The target is a Hint domain-containing protein from Bacillota, with the sequence: MTTTMKCFVAGTLVLTASGLVAIENIKPGDMVYAADAETLEVSTKQVLETYIRETSSLVHLTINGENIISTYDHPYYVKDKGFVSAEALWIGAELIDKNGNVVLVKQLYRENLGDESVKVYNFQVEDYHTYFVSEYCILVHNAGDLYSRPSGYRKGVRDKTWNEAKASSPDGVVRDPKTGRPIDFNEPWDMGHKPGYEFRKHKISAKQRGISRKQFLDEHNDYTHYRPELPSSNRSHTCEDLTDFYLGD

The starting design is a minibinder of 91 residues: MDEEQIEELKRRGYREVEFYEVPIEIMEAAGNKLADENIYEIDAIFARDGGIHLIVFEDVRGKEYYFVFRNGEMILSRASREEFEEVVERL

Here is the predicted structure of the unmutated complex.
């Protein structure tokens, strides 16, 4: 079991094709209602994976007299603002139901369980990565951005990228692909994406394939997708392929 | 981190975990404290009961940066080994 903070407590109702179902009873293969976060078009989508976590920190919010209880970082869709974490919500925030109607947050408070914890639940939704909770069908995001850019690389990935570039150089000098200038291993250099392996394309491909976070991270840490670059060259994006086609999977 | 340090953490109940086993938000919070994101490697990650996560990054010069999270809250950021050991001792 992996740990994530973006979850709901047991008993949270989820709008499925078969009606409202408590979140702890959602299984892979179930069909849930989901909205496209860009268009707000609603359709049924398959549950791909389910998650159970533990937390000692909860946020309670009240809409229309119903109490919805989630982790502090769970994203709720706010009209004209997009997804906002539970802890960042405010009284009067305009949540969206499945019909696009506004439902107002009436109360908010935090609960800290101290040394105790409770089980909390989430799941991954195909394509849209959203679903609806409560009797009022409030639009929420599944786990956080499953394909967010990772912080750092696994141990050894940078060394392998360097070694590949060095081995491929006719004179053994690693050079910036944009300027041709030598790069010193012991000075700052970036893991530049080779054309066709850009992060933007990777994220698009990952969404289209519906892959797990683990598979996304494994692909991100494939050293063959990178080449050393000077920071100024990498951060200018001038060597990037402008298509959406991702070459690494 | 050296092998003895890792073994001591394991004796204290910490389990070494993989990158994908840590909440995305914790990894993002740690990464936001590392100004030049492409120059770091993840050296080690540990989890313990009580919602505790320990993350160690290493920069291109071999310098280590320690992070401690409790229940998703960052309680130590970009710390030295000495600061880290003091905090962990109190956990």
């Amino acid at each position: 079991m992996t740990t994530t903070m973006k979850c709901f407590v047991a008993g949270t109702l989820v709008l499925t094709a078969s009606g409202l179902v408590a979140i702890e009873n959602i299984k892979p293969g179930d069909m849930v209602y989901a909205a496209d976060a860009e268009t707000l078009e609603v359709s049924t989508k398959q549950v791909l994976e389910t998650y159970i976590r533990e937390t000692s920190s909860l946020v309670h919010l009240t809409i229309n007299g119903e109490n919805i209880i989630s982790t502090y970082d769970h994203p709720y869709y706010v009209k004209d603002k997009g997804f906002v974490s539970a802890e960042a919500l405010w009284i009067g925030a305009e949540l969206i139901d499945k019909n696009g109607n506004v439902v107002l947050v009436k109360q908010l408070y935090r609960e800290n369980l101290g040394d105790e914890s409770v089980k909390v639940y989430n799941f991954q939704v195909e394509d849209y990565h959203t679903y609806f909770v409560s009797e009022y069908c409030i639009l929420v995001h599944n786990a956080g951005d499953l394909y967010s850019r990772p912080s750092g690389y696994r141990k050894g990935v940078r060394d392998k990228t360097w070694n590949e570039a060095k081995a491929s150089s006719p004179d053994g000098v690693v050079r910036d692909p944009k300027t041709g200038r030598p790069i010193d291993f012991n000075e700052p250099w970036d893991m530049g994406h080779k054309p066709g392996y850009e992060f933007r394309k990777h994220k698009i491909s990952a969404k289209q394939r519906g892959i797990s976070r683990k598979q996304f991270l494994d692909e991100h840490n494939d050293y063959t997708h990178y080449r050393p670059e000077l920071p100024s060259s990498n951060r200018s994006h001038t060597c990037e392929d402008l298509t959406d086609f991702y070459l690494g999977d | 981190m050296d092998e003895e340090q890792i073994e001591e953490l394991k004796r204290r109940g910490y389990r070494e975990v993989e990158f994908y086993e840590v909440p995305i938000e914790i990894m993002e919070a740690a990464g936001n404290k590392l100004a030049d994101e492409n120059i770091y490697e993840i050296d080690a990650i540990f989890a313990r009961d009580g919602g505790i996560h320990l993350i160690v990054f290493e920069d291109v010069r071999g310098k280590e940066y320690y992070f401690v999270f409790r229940n998703g809250e960052m309680i130590l950021s970009r710390a030295s080994r000495e600061e880290f050991e003091e905090v962990v001792e109190r956990l």

The site centres on a target loop, Gly144 to Gly156, and the helix that follows it, a stretch that includes the basic residues Arg154, Lys155 and Arg158. Two more target patches contribute, one around Trp189 and Asp190, the other a helical surface bearing Arg213, Lys214 and Leu217.

All structures and binding outcomes here are computed, not measured. Each step makes one swap in the binder and compares the variant with the reference, the best design so far.

## Step 1: F57S

Phe57, on the binder's second strand, rests against target Ser151. The F57S variant should bind less tightly than the reference, so Phe57 stays. No reliable pose emerges for the variant, but serine is probably too small to supply the packing that the ring provides.

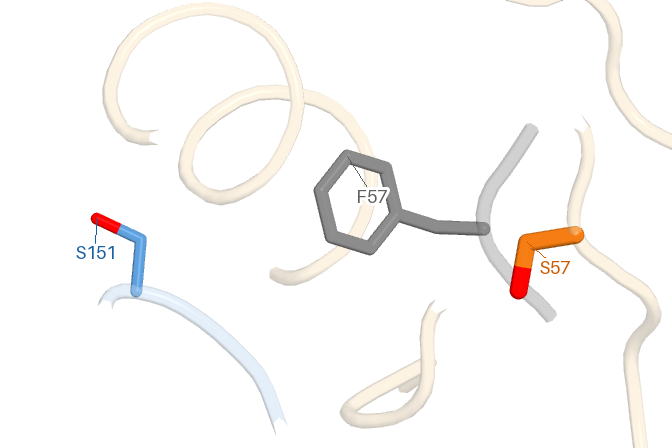
F57S beside target Ser151, with the old side chain in gray, the new one in orange and the target's residues in blue. In every panel, a dashed line is a polar contact in that particular model; the discussion ignores those that don't recur across predictions.

## Step 2: E41K

Glu41, on the binder's first strand, lies against target Lys155 and Arg158 and hydrogen-bonds to the backbone of Gly156, Val157 and Arg158. Were the binder to take on E41K, the predicted result would be a large loss of binding. Glu41 is kept.

The variant cannot be placed with confidence. A carboxylate suits the exposed backbone NH groups at the start of a helix, whereas lysine cannot accept their hydrogen bonds and is probably repelled by its basic neighbours.

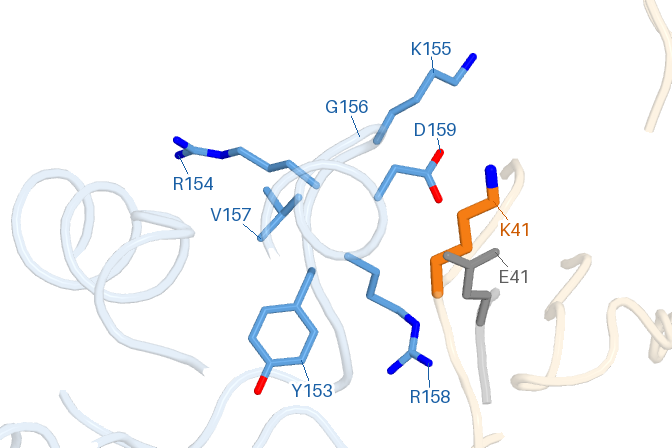
E41K with target residues Tyr153 to Asp159.

## Step 3: I42N

Next along the strand, binder Ile42 makes a backbone-to-backbone hydrogen bond with target Tyr153. With I42N, predicted binding gets much worse, and the swap is dropped. There is no dependable pose to inspect. Asparagine has the same backbone groups, so the loss suggests that a hydrophobic side chain helps hold them in position.

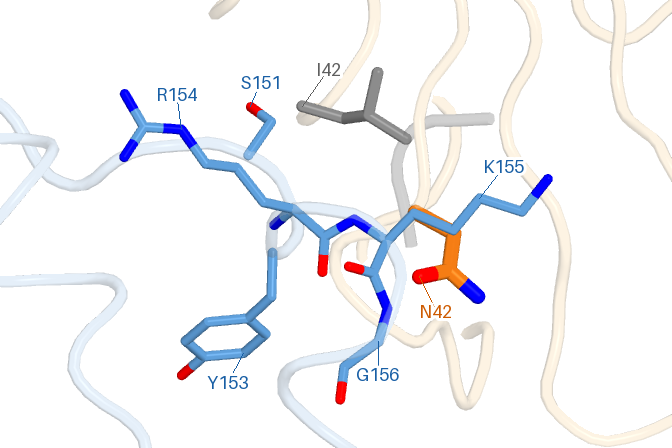
I42N near target Ser151, Tyr153 and Arg154.

## Step 4: D43V

Asp43, also on the binder's first strand, forms a salt bridge with target Lys155. The D43V variant should bind far less tightly than the reference, and Asp43 remains. Although the new arrangement is uncertain, valine has no charge to offer the lysine, which is the likely cost.

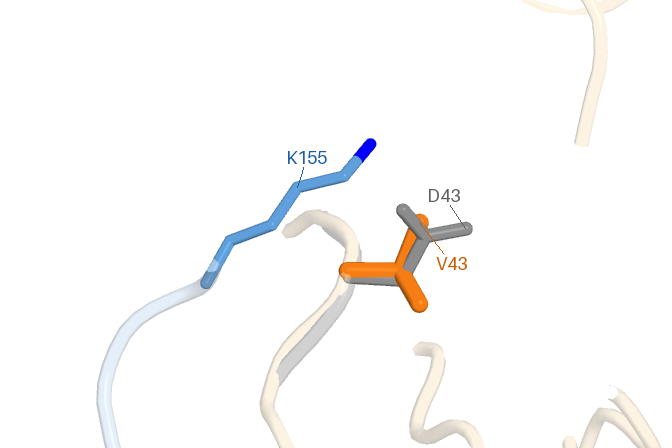
D43V beside target Lys155.

## Step 5: N38S

Asn38, in a binder loop, hydrogen-bonds to target Tyr153, touches Asp190 and bonds through its own backbone to Arg158. Were the binder to take on N38S, the expected result would be improved binding. This variant becomes the reference.

Ser38 keeps the backbone bond and exchanges the bond to Tyr153 for one to Asp190. A short hydroxyl side chain may fit beside that target carboxylate more comfortably than the amide does.

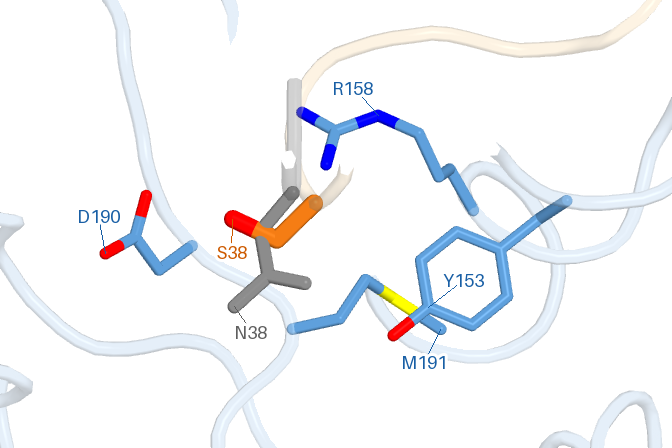
N38S among target Tyr153, Arg158, Asp190 and Met191.

## Step 6: E28H

Glu28, on the binder's second helix, hydrogen-bonds to target Ser148. When it comes to E28H, computed binding gets much worse, so Glu28 is retained. The variant has no convincing pose. Histidine probably lacks the charge and geometry that make glutamate a good partner for the serine.

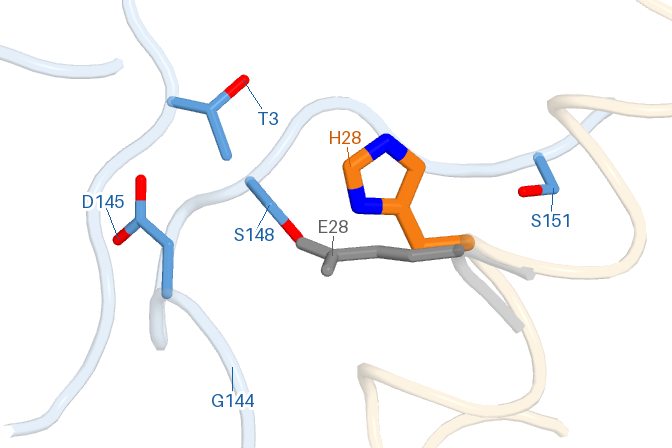
E28H near target Asp145, Ser148 and Ser151.

## Step 7: E37K

Binder Glu37 sits in a loop against target Ser151. The E37K variant should bind about as well as the reference, and it is not carried forward.

The pose shifts, Lys37 only grazes target Pro150 to Tyr153, and binder Glu25 loses a hydrogen bond to the backbone of target Gly144. Tolerance of a charge reversal suggests that position 37 contributes little in this design.

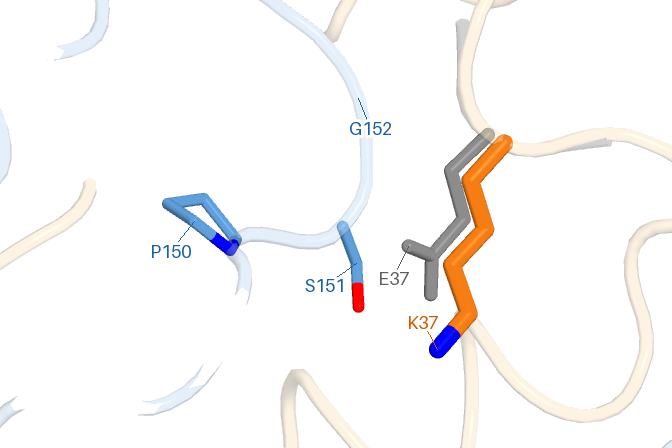
E37K beside target Pro150, Ser151 and Gly152.

## Step 8: I42A

In the current reference, binder Ile42 touches target Gly152 as well as pairing with the backbone of Tyr153. Were the binder to take on I42A, the result would be a severe loss of predicted binding. Ile42 stays.

No trustworthy pose is found. Alanine is nonpolar but small and favours strands less than isoleucine, so bulk and shape appear to matter here.

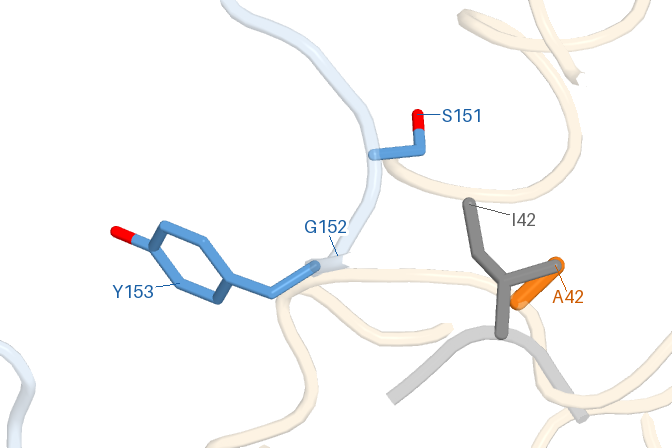
I42A with target Ser151, Gly152 and Tyr153.

## Step 9: E41Y

Binder Glu41 nestles among target Arg154, Lys155, Gly156 and Arg158, still bonded to the backbone where the helix begins. With E41Y, modelled binding gets far worse, and the reference stands. The variant's contacts are unresolved, but a bulky, neutral ring is unlikely to replace a carboxylate that serves several backbone donors at once.

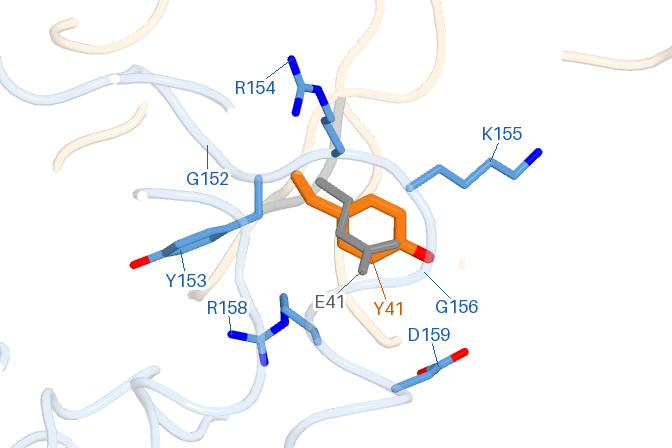
E41Y among target Arg154, Lys155, Gly156 and Arg158.

## Step 10: E28R

This swap puts arginine in place of binder Glu28, the helical partner of target Ser148. The E28R variant should bind much less tightly than the reference and is set aside. Like the histidine variant, it yields no reliable pose. Together they suggest a need for a strong hydrogen-bond acceptor, a role arginine's side chain cannot fill.

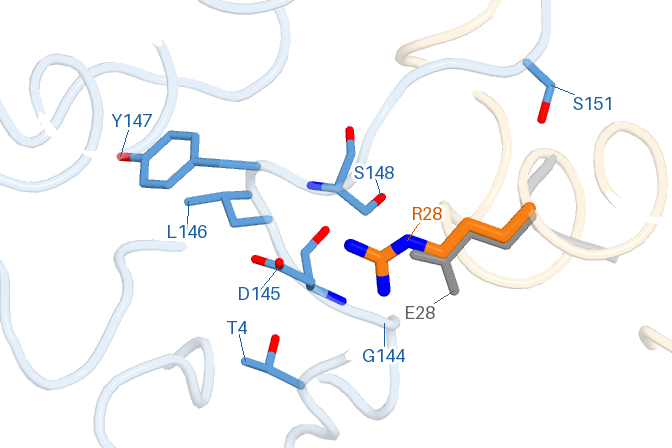
E28R near target Gly144 to Ser148 and Ser151.

## Step 11: I24V

Ile24, on the binder's second helix, fits against target Gly144, Leu146 and Arg213. Were the binder to take on I24V, a large loss of binding would be expected, so Ile24 is kept.

Valine is only one carbon smaller and may leave a gap in a close fit. Without a dependable pose, the size of the effect remains unexplained.

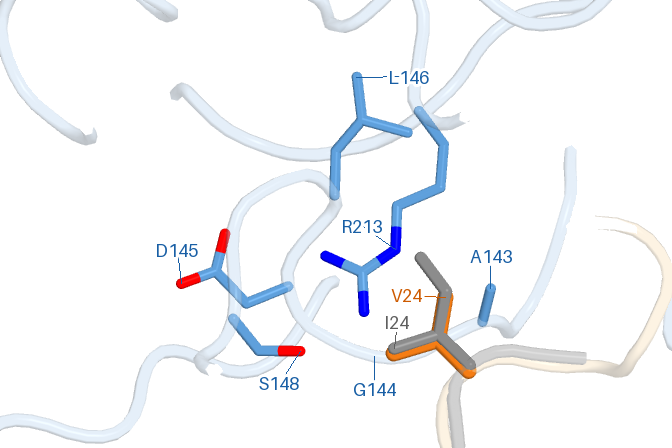
I24V beside target Gly144, Leu146 and Arg213.

## Step 12: I39Q

Binder Ile39, a loop residue, makes only glancing contact with target Arg158, Trp189 and Asp190. When it comes to I39Q, predicted binding gets better, and the swap joins N38S in the reference.

Gln39 hydrogen-bonds to the backbone of target Trp189 and to Asp190, while binder Ile42 loses its contact with target Gly152. The gain plausibly comes from a longer side chain engaging a patch that isoleucine scarcely reaches.

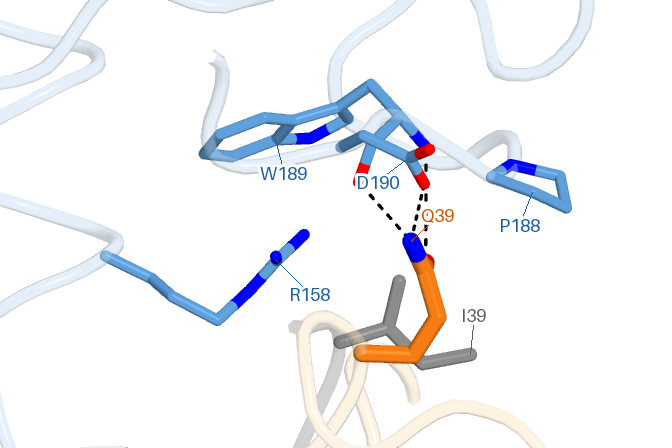
I39Q with target Arg158, Pro188, Trp189 and Asp190.

## Step 13: I42M

Binder Ile42 now meets the target through its backbone bond to Tyr153. The I42M variant should bind less tightly than the reference and is not adopted.

Met42 preserves that bond. Elsewhere, binder Val60 gains contact with target Arg158, and binder Glu41 stops packing against target Gly156. Methionine costs less than asparagine or alanine did, suggesting that hydrophobic bulk helps but that isoleucine's branched shape supports the strand better.

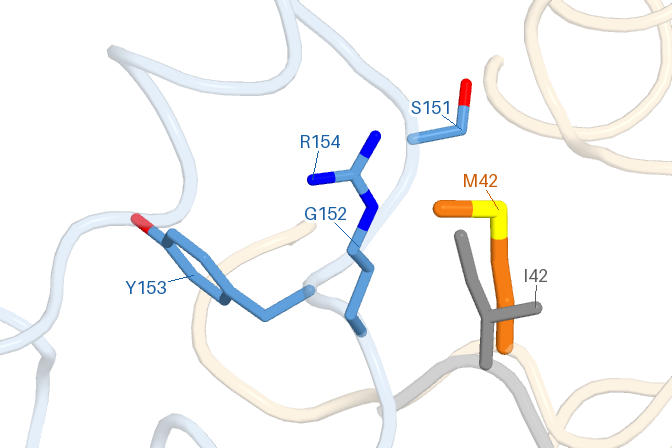
I42M alongside target Ser151 to Arg154.

## Step 14: E41L

Binder Glu41 lies along target Tyr153 to Gly156 and against Arg158, with its hydrogen bonds to the target backbone intact. Were the binder to take on E41L, the computed result would be a steep loss of binding. Glu41 again stays.

No clear pose emerges. Basic, aromatic and aliphatic replacements all fare poorly, which points to the carboxylate as the feature that matters.

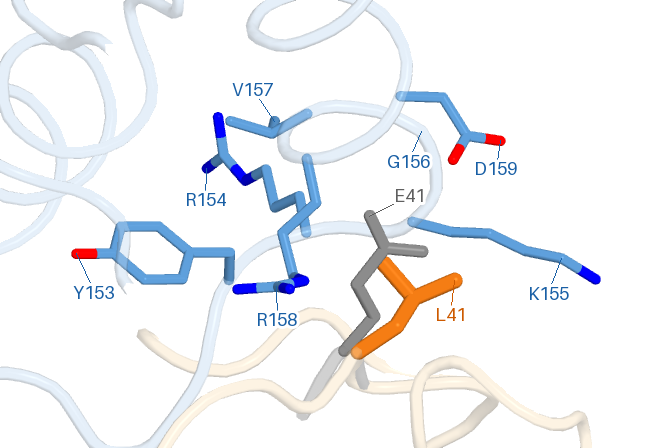
E41L with target residues Tyr153 to Asp159.

## Step 15: I24W

From its helix, binder Ile24 presses against target Leu146 and Arg213. With I24W, predicted binding gets much worse, and isoleucine is retained.

Trp24 keeps both contacts and also reaches target Tyr51 and Gln124, but binder Glu41 loses its packing against target Tyr153 and Arg154. The large ring may disturb how the rest of the interface sits. Taken with the valine result, this suggests a narrow tolerance for size.

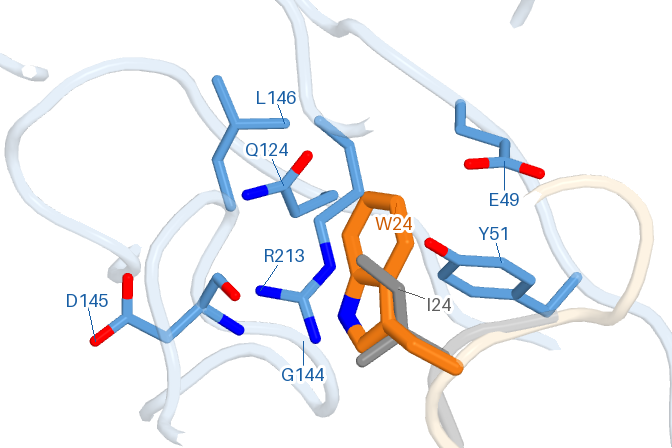
I24W among target Tyr51, Gln124, Leu146 and Arg213.

## Step 16: F19D

Phe19, in a binder loop, lies against target Pro150 and Leu217. The F19D variant should bind more tightly than the reference, and it is carried forward with N38S/I39Q.

The pose shifts. Asp19 gives up Pro150, still touches Leu217 and forms a salt bridge with target Arg154, while binder Glu28 gains packing against target Ser148. Pairing with the arginine probably outweighs the lost ring, though the shift may also contribute.

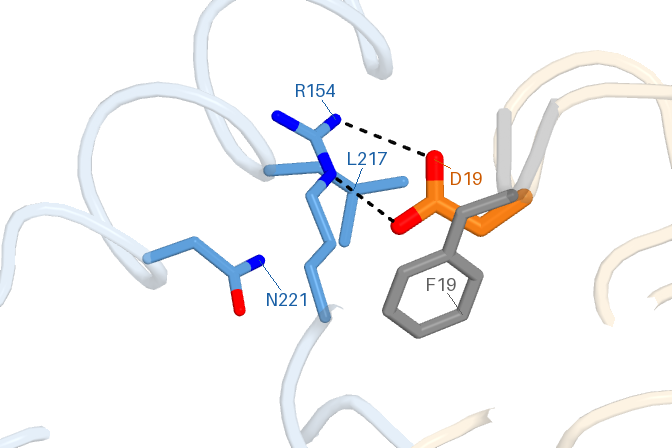
F19D near target Arg154, Leu217 and Asn221.

## Step 17: N32R

Asn32, on the binder's second helix, has no lasting contact with the target. Were the binder to take on N32R, the predicted result would be essentially no change in binding, so Asn32 stays.

Arg32 finds no steady partner either, which probably explains the indifference. The pose moves and the backbone of binder Gly31 gains a hydrogen bond to target Ser151, without evident benefit.

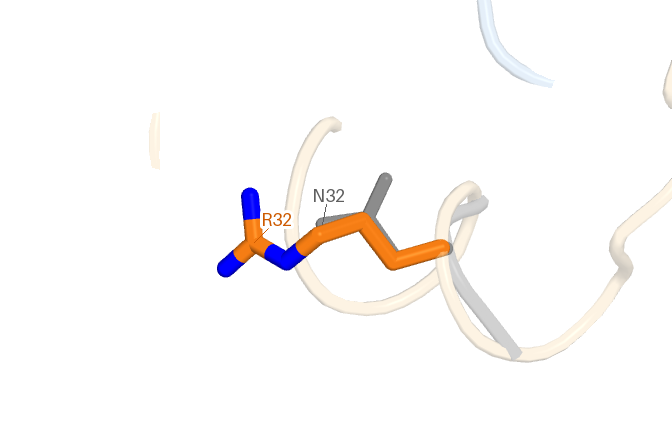
N32R on the binder, with no target residue near enough to be drawn.

## Step 18: Q39F

From its loop, binder Gln39 hydrogen-bonds to target Asp190 and the backbone of Trp189. When it comes to Q39F, modelled binding stays about where it was, and the reference keeps glutamine.

Phe39 lies against target Pro188, Trp189 and Asp190. Packing apparently substitutes for the hydrogen bonds, so reaching this patch may matter more than the kind of contact made.

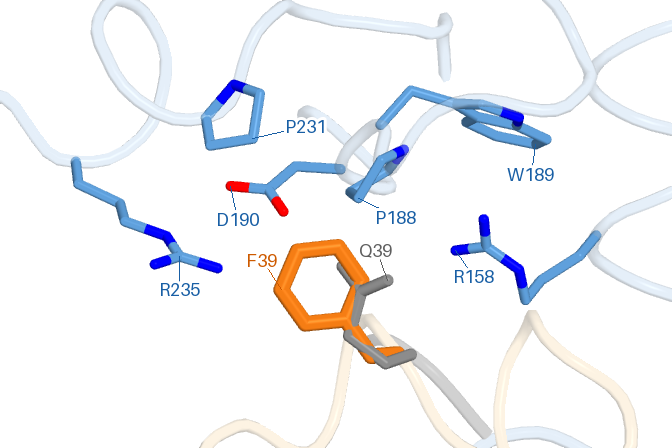
Q39F beside target Pro188, Trp189 and Asp190.

## What the target wants from a binder

The best design of the series carries F19D/N38S/I39Q and is predicted to bind far better than the start, with a confidently modelled interface. Its sequence is: MDEEQIEELKRRGYREVEDYEVPIEIMEAAGNKLADESQYEIDAIFARDGGIHLIVFEDVRGKEYYFVFRNGEMILSRASREEFEEVVERL

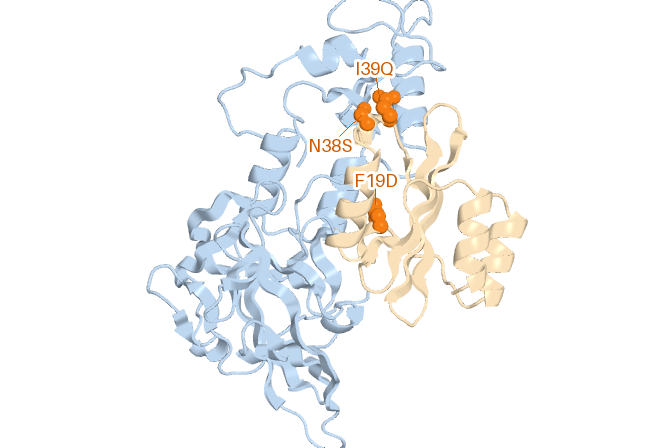
The whole final complex, with the target in pale blue, the binder in pale orange and the F19D/N38S/I39Q side chains as orange spheres.

The predictions favour a binder that pairs its backbone with target Tyr153, through Tyr40 and Ile42, and meets the adjoining basic stretch with acidic side chains. Binder Glu41 caps the start of the target helix, Asp43 pairs with target Lys155, and Asp19 pairs with target Arg154. Of the residues tried at binder position 42, the bulky, branched isoleucine does best. Along the earlier part of the target loop, the preferred binder residues are Ile24 against Leu146, Glu28 bonded to Ser148 and Phe57 against Ser151.

Near target Asp190, the predictions favour a small serine at binder position 38, which in the final model bonds to target Arg158 and the backbone of Met191. Position 39 appears to need reach, supplied about equally by glutamine or phenylalanine. Binder positions 32 and 37 each tolerate the basic residue tried. The changes to avoid are removing the carboxylates at 28, 41 or 43, shrinking or enlarging Ile24, and putting small or polar side chains in place of Ile42 or Phe57.